Biochemist: The site on this bacterial four helix bundle protein mixes greasy side chains with charged ones and exposed backbone. How does a small binder cover the first kind without leaving the polar groups stranded away from water?

The target sequence is: MDSGLGERLFNFALESLKFLGTFSQLPEAKIIRYQFAKSATSAGANYEEAQAASSRADFANKIKISLREMRESNYWLRICIRSNFGDKELCDKLLKESFELKNILGAISSKIK

The starting minibinder, 63 residues long, is: MSLRDWIFEIIVEVMIELFEKKGGKIEDPEDRERLIRELREFYREFFGEDGEEEIERARRRLR

The two are predicted to dock like this:
């Protein structure tokens, strides 16, 4: 099942790690590899923390962090696709998913007052 | 309002917005039931349990 937001974020993290396994060993790719691994896995982790939130503020904070991490992931993937770092097909798939996940998290964040 | 109810109200608003953006029509009974199924699935995944009272409240809101 891949319809739940939590499951999508988890699978995004797993597929991101798979993509990084195909990544270029060039020095200029090294920083992007690290930064993307961090943001791509942290987005889902913070969403999972939102599921366990103890207050409205706690939920809001975890959603905001998740959104920030997904926006960052989208940014790195946009660089990767234009710089040909790693497998192009996997990169394109992840880029499309990151855009959708960013929009969903953004919609949730915008409804929090 | 409980934390769970507050979160679910946010999700209801988000899912309605996204549903309509993709061309869904809340006034169409078939589309409405599809949205309700999606809300039920979200509730179960997010809270780890069935929320039939909450889902029925959302259904009445959409009619």
């Amino acid at each position: 099942m891949d319809s739940g937001l939590g499951e999508r974020l988890f699978n995004f993290a797993l597929e991101s790690l798979k993509f990084l396994g195909t990544f270029s060993q060039l020095p200029e790719a090294k920083i992007i590899r690290y930064q993307f691994a961090k943001s791509a896995t942290s987005a889902g982790a913070n969403y999972e923390e939102a599921q366990a939130a103890s207050s409205r503020a706690d939920f809001a904070n975890k959603i905001k962090i998740s959104l920030r991490e997904m926006r960052e992931s989208n940014y790195w993937l946009r660089i990767c696709i234009r710089s040909n770092f790693g497998d192009k097909e996997l990169c394109d798939k992840l880029l499309k998913e990151s855009f959708e996940l960013k929009n969903i998290l953004g919609a949730i964040s915008s409804k929090i007052k | 309002m409980s934390l769970r109810d507050w979160i679910f109200e946010i999700i209801v608003e988000v899912m309605i917005e996204l549903f309509e953006k993709k061309g869904g029509k809340i006034e169409d009974p078939e589309d409405r039931e599809r949205l309700i199924r999606e809300l039920r699935e979200f509730y179960r995944e997010f809270f780890g349990e069935d929320g039939e009272e909450e889902i029925e409240r959302a259904r009445r809101r959409l009619r």

Structural biologist: It meets the site with two helices. The first lies across target residues Phe59, Ile108 and Lys111, and the second reaches the target's Tyr47, Gln51 and amino-terminal end. All the structures and binding effects here are computed, not measured, and may be mistaken.

Biochemist: Binder Glu17, in the first helix, forms a salt bridge with target Lys111. Does leucine in place of Glu17 make it bind better?

Structural biologist: No, it is predicted to bind worse. Leucine only grazes Lys111, and binder Ile10 loses its contact with that lysine too. The missing charge pair is the likely cost.

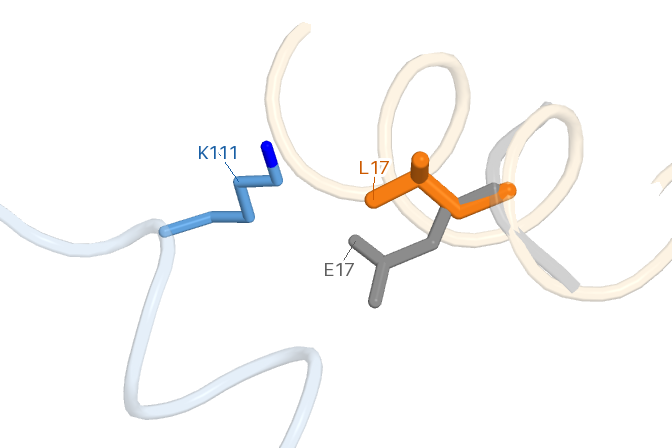
Leucine in place of Glu17 near target Lys111, with the old side chain gray, the new one orange and the target's residues blue. The close-ups each come from a single predicted structure, whose polar contacts are dashed; only those that persist from model to model count as bonds in the text.

Biochemist: One turn back, binder Glu13 rests against the same lysine. Does tyrosine in place of Glu13 give better affinity than the starting design has?

Structural biologist: No, the computed affinity is poorer. The tyrosine finds no lasting partner, and binder Ile10 again parts from Lys111. A flexible acid probably suits this positive neighbour better than a bulky ring does.

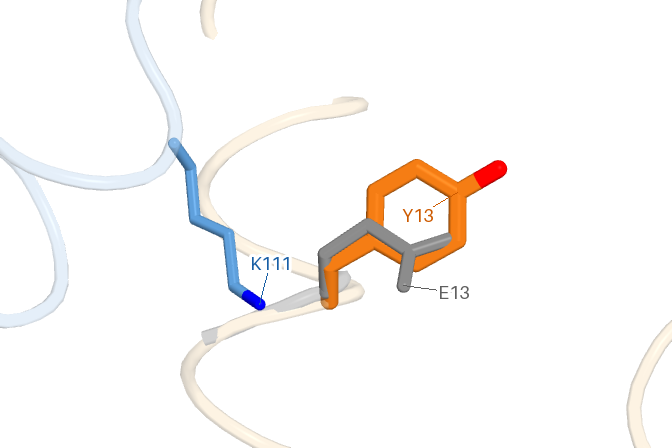
Tyrosine in place of Glu13, with target Lys111.

Biochemist: In the second helix, binder Phe46 lies against target Tyr47, Gln51 and Phe59, and its backbone hydrogen-bonds to Gln51. Is the mutant with serine in place of Phe46 an improvement?

Structural biologist: No, it is predicted to be a large step backward. Serine hardly reaches Tyr47 and Gln51, and backbone hydrogen bonds vanish from binder Met1 to target Arg56 and from binder Glu45 to Gln51. Removing the ring presumably leaves an aromatic patch uncovered.

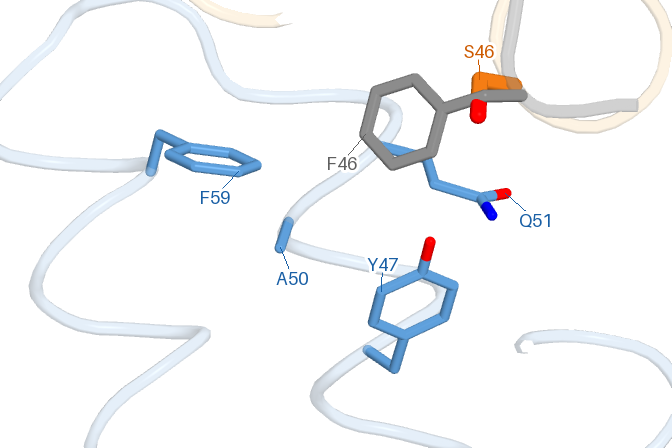
Serine in place of Phe46, with target Tyr47, Ala50, Gln51 and Phe59.

Biochemist: Next door, binder Glu45 touches target Gly4 and hydrogen-bonds to the backbone of Gly6 and Glu7, besides its bond to Gln51. Does proline in place of Glu45 help binding?

Structural biologist: No, modelled binding weakens. Proline just leans on Gln51. Binder Phe42 gains contact with target Leu5, but binder Lys22 nears the like-charged target Arg8, binder Ile11 leaves target Ile108, and binder Phe46 loses its hydrogen bond. Proline cannot reproduce the carboxylate's bonds, and it may also distort the helix.

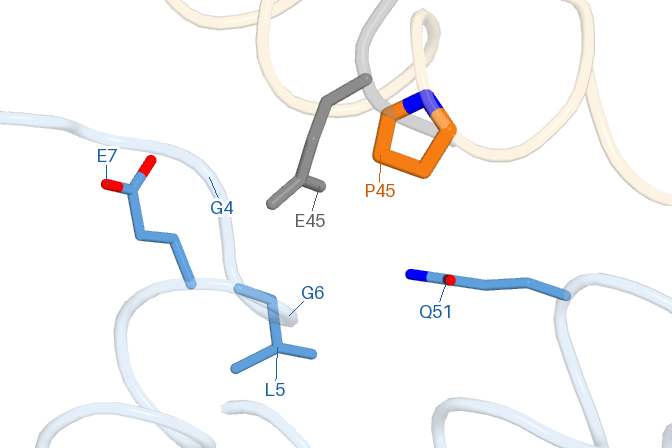
Proline in place of Glu45, with target Gly4, Leu5, Gly6, Glu7 and Gln51.

Biochemist: Binder Leu3, early in the first helix, sits against target Ser54, Ser55 and Arg56. Does phenylalanine in place of Leu3 raise affinity?

Structural biologist: No, predicted affinity falls. The ring keeps those partners and adds target Ala53 and Phe59, while binder Phe46 loses its backbone bond to Gln51. The extra bulk may nudge the neighbouring interface out of position.

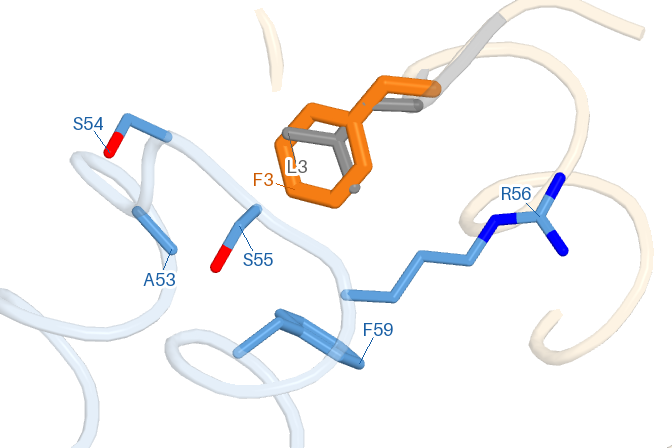
Phenylalanine in place of Leu3, with target Ala53, Ser54, Ser55, Arg56 and Phe59.

Biochemist: Back at the binder's salt bridge to target Lys111, is tyrosine in place of Glu17 an improvement?

Structural biologist: No, the prediction is a step backward. Tyrosine merely brushes target Ala107, and binder Ile10 loses Lys111. As with leucine, an uncharged side chain seems unable to make up for the salt bridge.

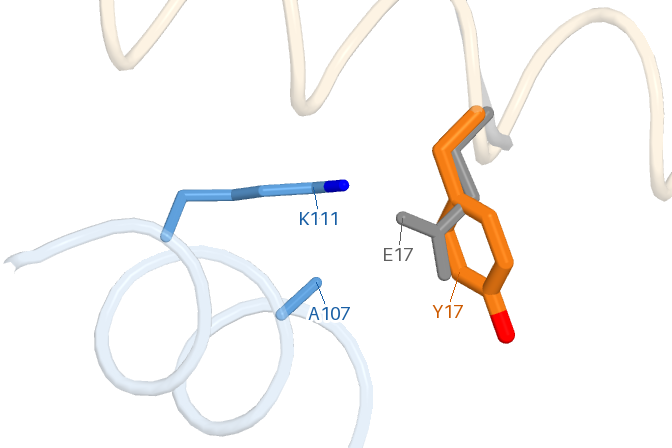
Tyrosine in place of Glu17, with target Ala107 and Lys111.

Biochemist: Binder Ile7, in the first helix, presses on target Phe59. Does tyrosine in place of Ile7 make it bind better?

Structural biologist: No, it is expected to bind far worse. No reliable bound arrangement emerges, so I cannot describe new contacts. Perhaps there is too little room for a large ring with a polar tip.

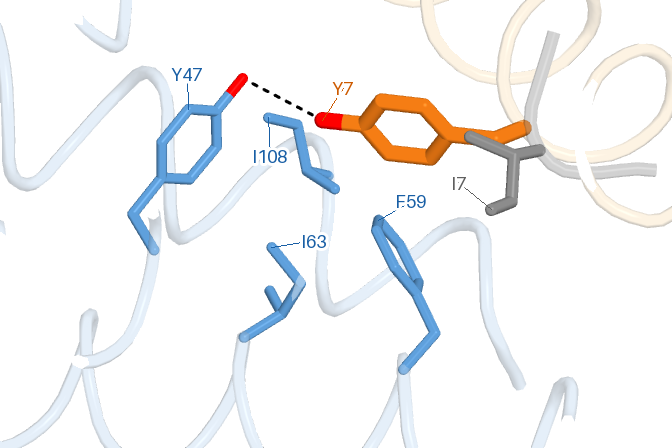
Tyrosine in place of Ile7, with target Tyr47, Phe59, Ile63 and Ile108.

Biochemist: Binder Phe42, in the second helix, only skims target Tyr47. Does tryptophan in place of Phe42 give better affinity?

Structural biologist: Yes, predicted affinity is better, and this becomes the best design so far. Tryptophan hydrogen-bonds to Tyr47, and binder Phe46 gains contact with target Ala50, although binder Glu45 and Phe46 lose their backbone bonds to Gln51. The indole probably helps by staying aromatic while offering an NH to the tyrosine hydroxyl.

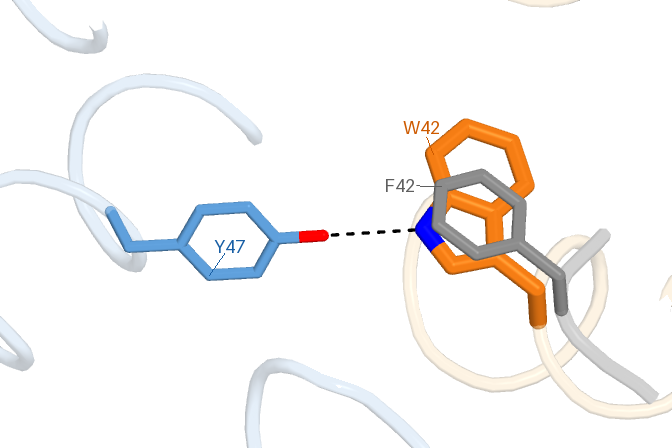
Tryptophan in place of Phe42, with target Tyr47.

Biochemist: With Trp42 carried forward, binder Phe46 touches target Tyr47, Ala50, Gln51 and Phe59. Is serine in place of Phe46 an improvement in this setting?

Structural biologist: No, it is again a large predicted setback. Serine touches and hydrogen-bonds to Gln51 but loses the other three partners. Among other shifts, binder Met1 releases target Arg56, and binder Lys22 approaches target Arg8. One polar bond apparently cannot repay the ring's lost packing.

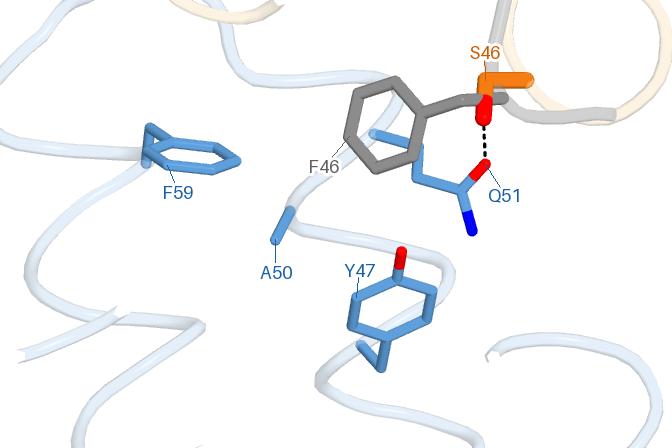
Serine in place of Phe46 in the Trp42 design, with target Tyr47, Ala50, Gln51 and Phe59.

Biochemist: Binder Leu3 still meets target Ser54, Ser55 and Arg56. Does isoleucine in place of Leu3 strengthen binding?

Structural biologist: No, computed binding is weaker. Isoleucine keeps the serines but trades Arg56 for target Ala53, and binder Met1 loses its bond to Arg56. Taken with phenylalanine, this suggests that leucine's particular shape matters beyond its greasiness.

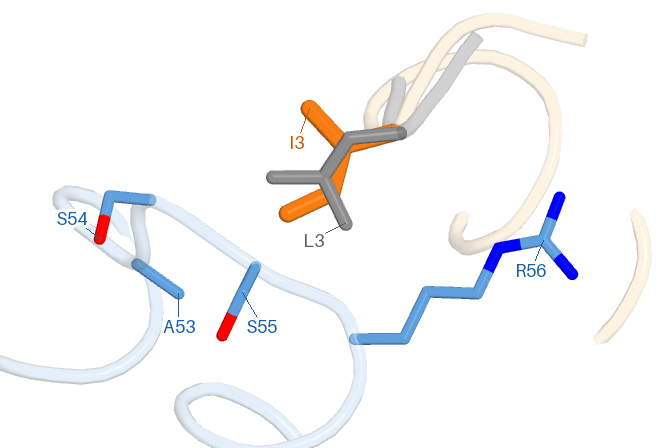
Isoleucine in place of Leu3, with target Ala53, Ser54, Ser55 and Arg56.

Biochemist: Where the binder's first helix presses on target Phe59, does valine in place of Ile7 give better affinity than the best design so far?

Structural biologist: No, modelled affinity is poorer. Valine still touches Phe59, so the contacts don't explain the loss. With both a smaller and a larger replacement faring worse, isoleucine may simply fit the space best.

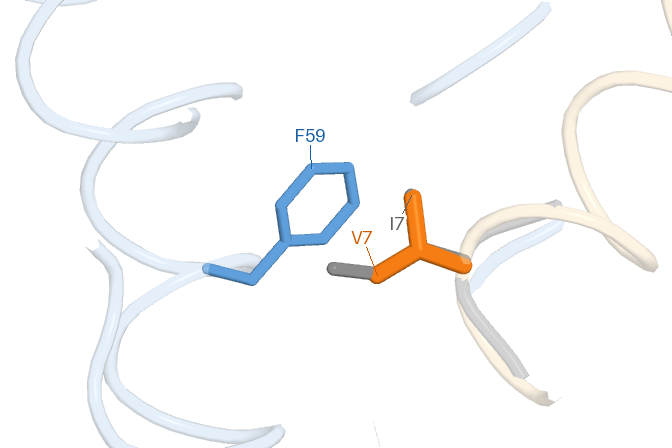
Valine in place of Ile7, with target Phe59.

Biochemist: Binder Val14, midway along the first helix, contacts target Ala107, Ile108 and Lys111. Is alanine in place of Val14 an improvement?

Structural biologist: Yes, a predicted improvement, and Ala14 joins Trp42 in the best design so far. Alanine keeps Ala107 and Ile108 and gives up Lys111. Binder Glu17 now nestles against that lysine, binder Leu18 reaches Ala107, and binder Glu45 adds a bond to the backbone of target Leu5. The smaller side chain may let the helix settle more snugly.

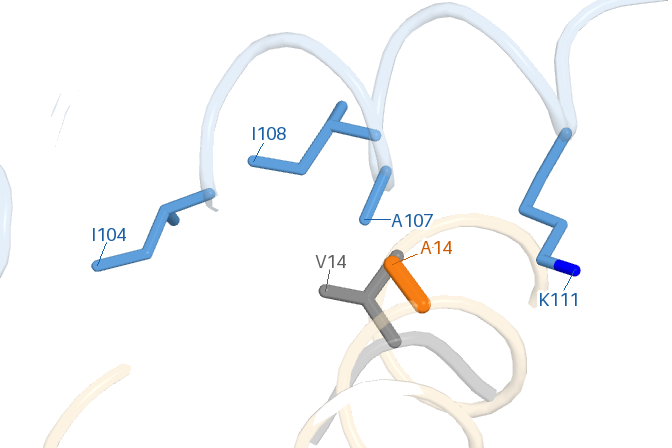
Alanine in place of Val14, with target Ile104, Ala107, Ile108 and Lys111.

Biochemist: One turn away in that design, binder Ile10 lies on target Ile108, Lys111 and Ile112. Does valine in place of Ile10 make it bind better?

Structural biologist: No, predicted binding stays about the same, so Ile10 remains. Valine holds Lys111 and Ile112 but not Ile108, and binder Met1 loses its bond to target Arg56. The remaining packing seems sufficient.

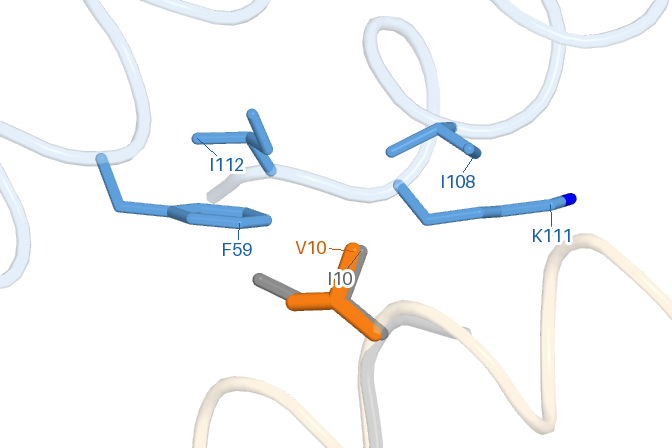
Valine in place of Ile10, with target Phe59, Ile108, Lys111 and Ile112.

Biochemist: Binder Glu27 sits in a loop with no persistent target contact. Does serine in place of Glu27 raise affinity?

Structural biologist: No, expected affinity is about equal, and the replacement is not kept. Serine finds no partner either, probably because it is too far from the target.

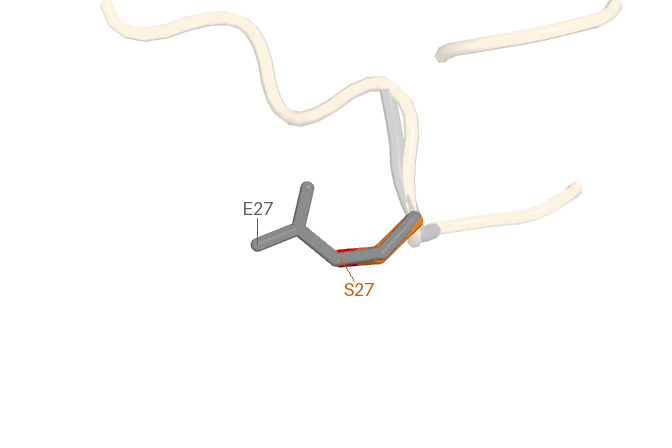
Serine in place of Glu27, with no target residue close enough to draw.

Biochemist: Binder Glu41, in the second helix, lies near target Asp2, another negative charge. Is asparagine in place of Glu41 an improvement?

Structural biologist: No, the mutant is computed to be on par, so Glu41 stays. Asparagine removes the like-charge pairing but makes no stable contact. The repulsion may be weak at this chain end, where water could screen it.

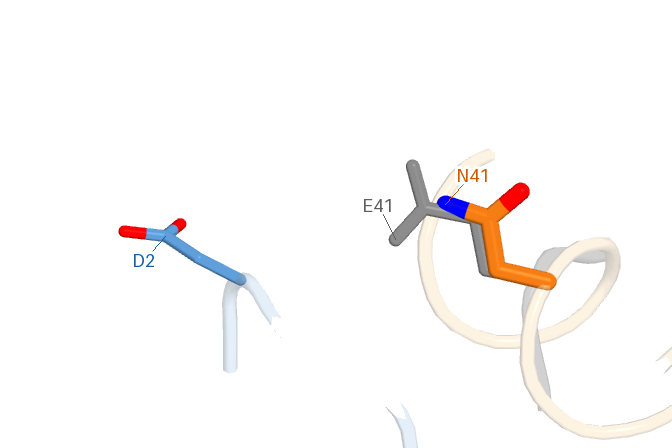
Asparagine in place of Glu41, with target Asp2.

Biochemist: Binder Gly24 is a loop residue with no regular partner on the target. Does tyrosine in place of Gly24 help binding?

Structural biologist: No, modelled binding is much the same, and glycine is retained. Even this large ring makes no lasting contact, which suggests the position lies outside the interface.

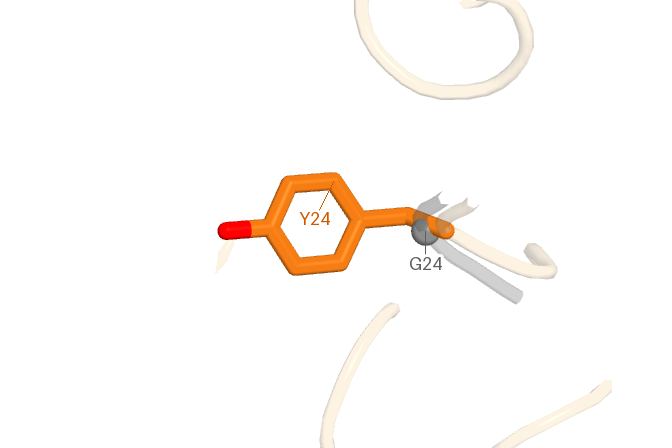
Tyrosine in place of Gly24, with no target residue near enough to show.

Biochemist: In the best design so far, binder Phe46 covers target Tyr47, Ala50, Gln51 and Phe59, and again has its backbone bond to Gln51. Does arginine in place of Phe46 give better affinity?

Structural biologist: No, predicted affinity is far poorer. Arginine touches only Gln51, hydrogen-bonding to its side chain and backbone, while binder Glu45 loses its bonds to target Gly6 and Gln51. A long, charged chain is probably a poor cover for this largely nonpolar patch.

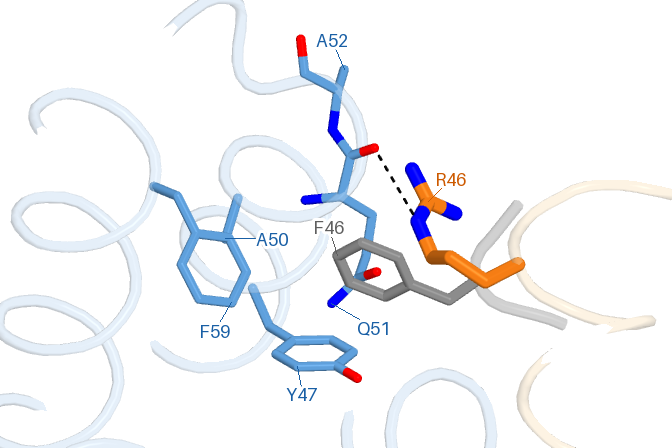
Arginine in place of Phe46, with target Tyr47, Ala50, Gln51, Ala52 and Phe59.

Biochemist: Starting from that same ring and its four target partners, is asparagine in place of Phe46 an improvement?

Structural biologist: No, it is a predicted step backward. Asparagine touches and hydrogen-bonds to Gln51 alone, and binder Glu45 loses its backbone bond there. A new salt bridge from binder Lys22 to target Glu100 might soften the loss, but once more polar bonding seems no substitute for the ring.

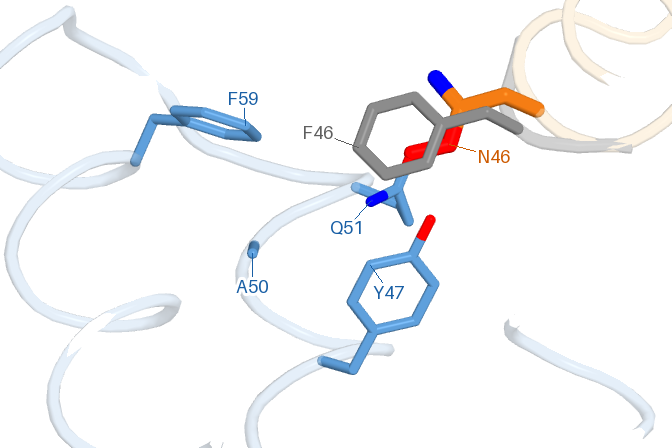
Asparagine in place of Phe46, with target Tyr47, Ala50, Gln51 and Phe59.

Biochemist: Which design comes out best overall?

Structural biologist: The one with tryptophan in place of Phe42 and alanine in place of Val14. It is predicted to bind far better than the starting design, and its interface is modelled with confidence.

Its sequence is: MSLRDWIFEIIVEAMIELFEKKGGKIEDPEDRERLIRELREWYREFFGEDGEEEIERARRRLR

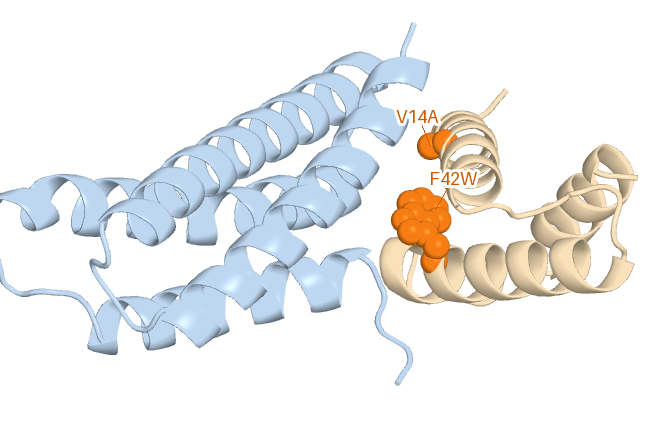
The whole final complex, with the target pale blue, the binder pale orange, and binder Ala14 and Trp42 as orange spheres.

Biochemist: So what does this target want from a binder?

Structural biologist: The predictions favor closely fitted nonpolar side chains, bordered by well-placed polar ones. On the binder's second helix, that means phenylalanine at 46 over target Tyr47 and Phe59, tryptophan at 42 to hydrogen-bond with Tyr47, and glutamate at 45 to engage the target backbone from Leu5 to Glu7.

On the first helix, they favor leucine at 3, isoleucine at 7, a small alanine at 14, and glutamates at 13 and 17 beside target Lys111. Position 10 accepts isoleucine or valine. Binder Trp6, Ile11 and Leu18 also cover nonpolar target surface, though no mutant tests them.

They disfavor polar or charged side chains at 46, proline at 45, trading either acid beside Lys111 for a large uncharged residue, and altering the size or branching at 3 and 7. The replacements at binder positions 24, 27 and 41 make little predicted difference, so the side chains to choose most carefully are those that meet the target directly.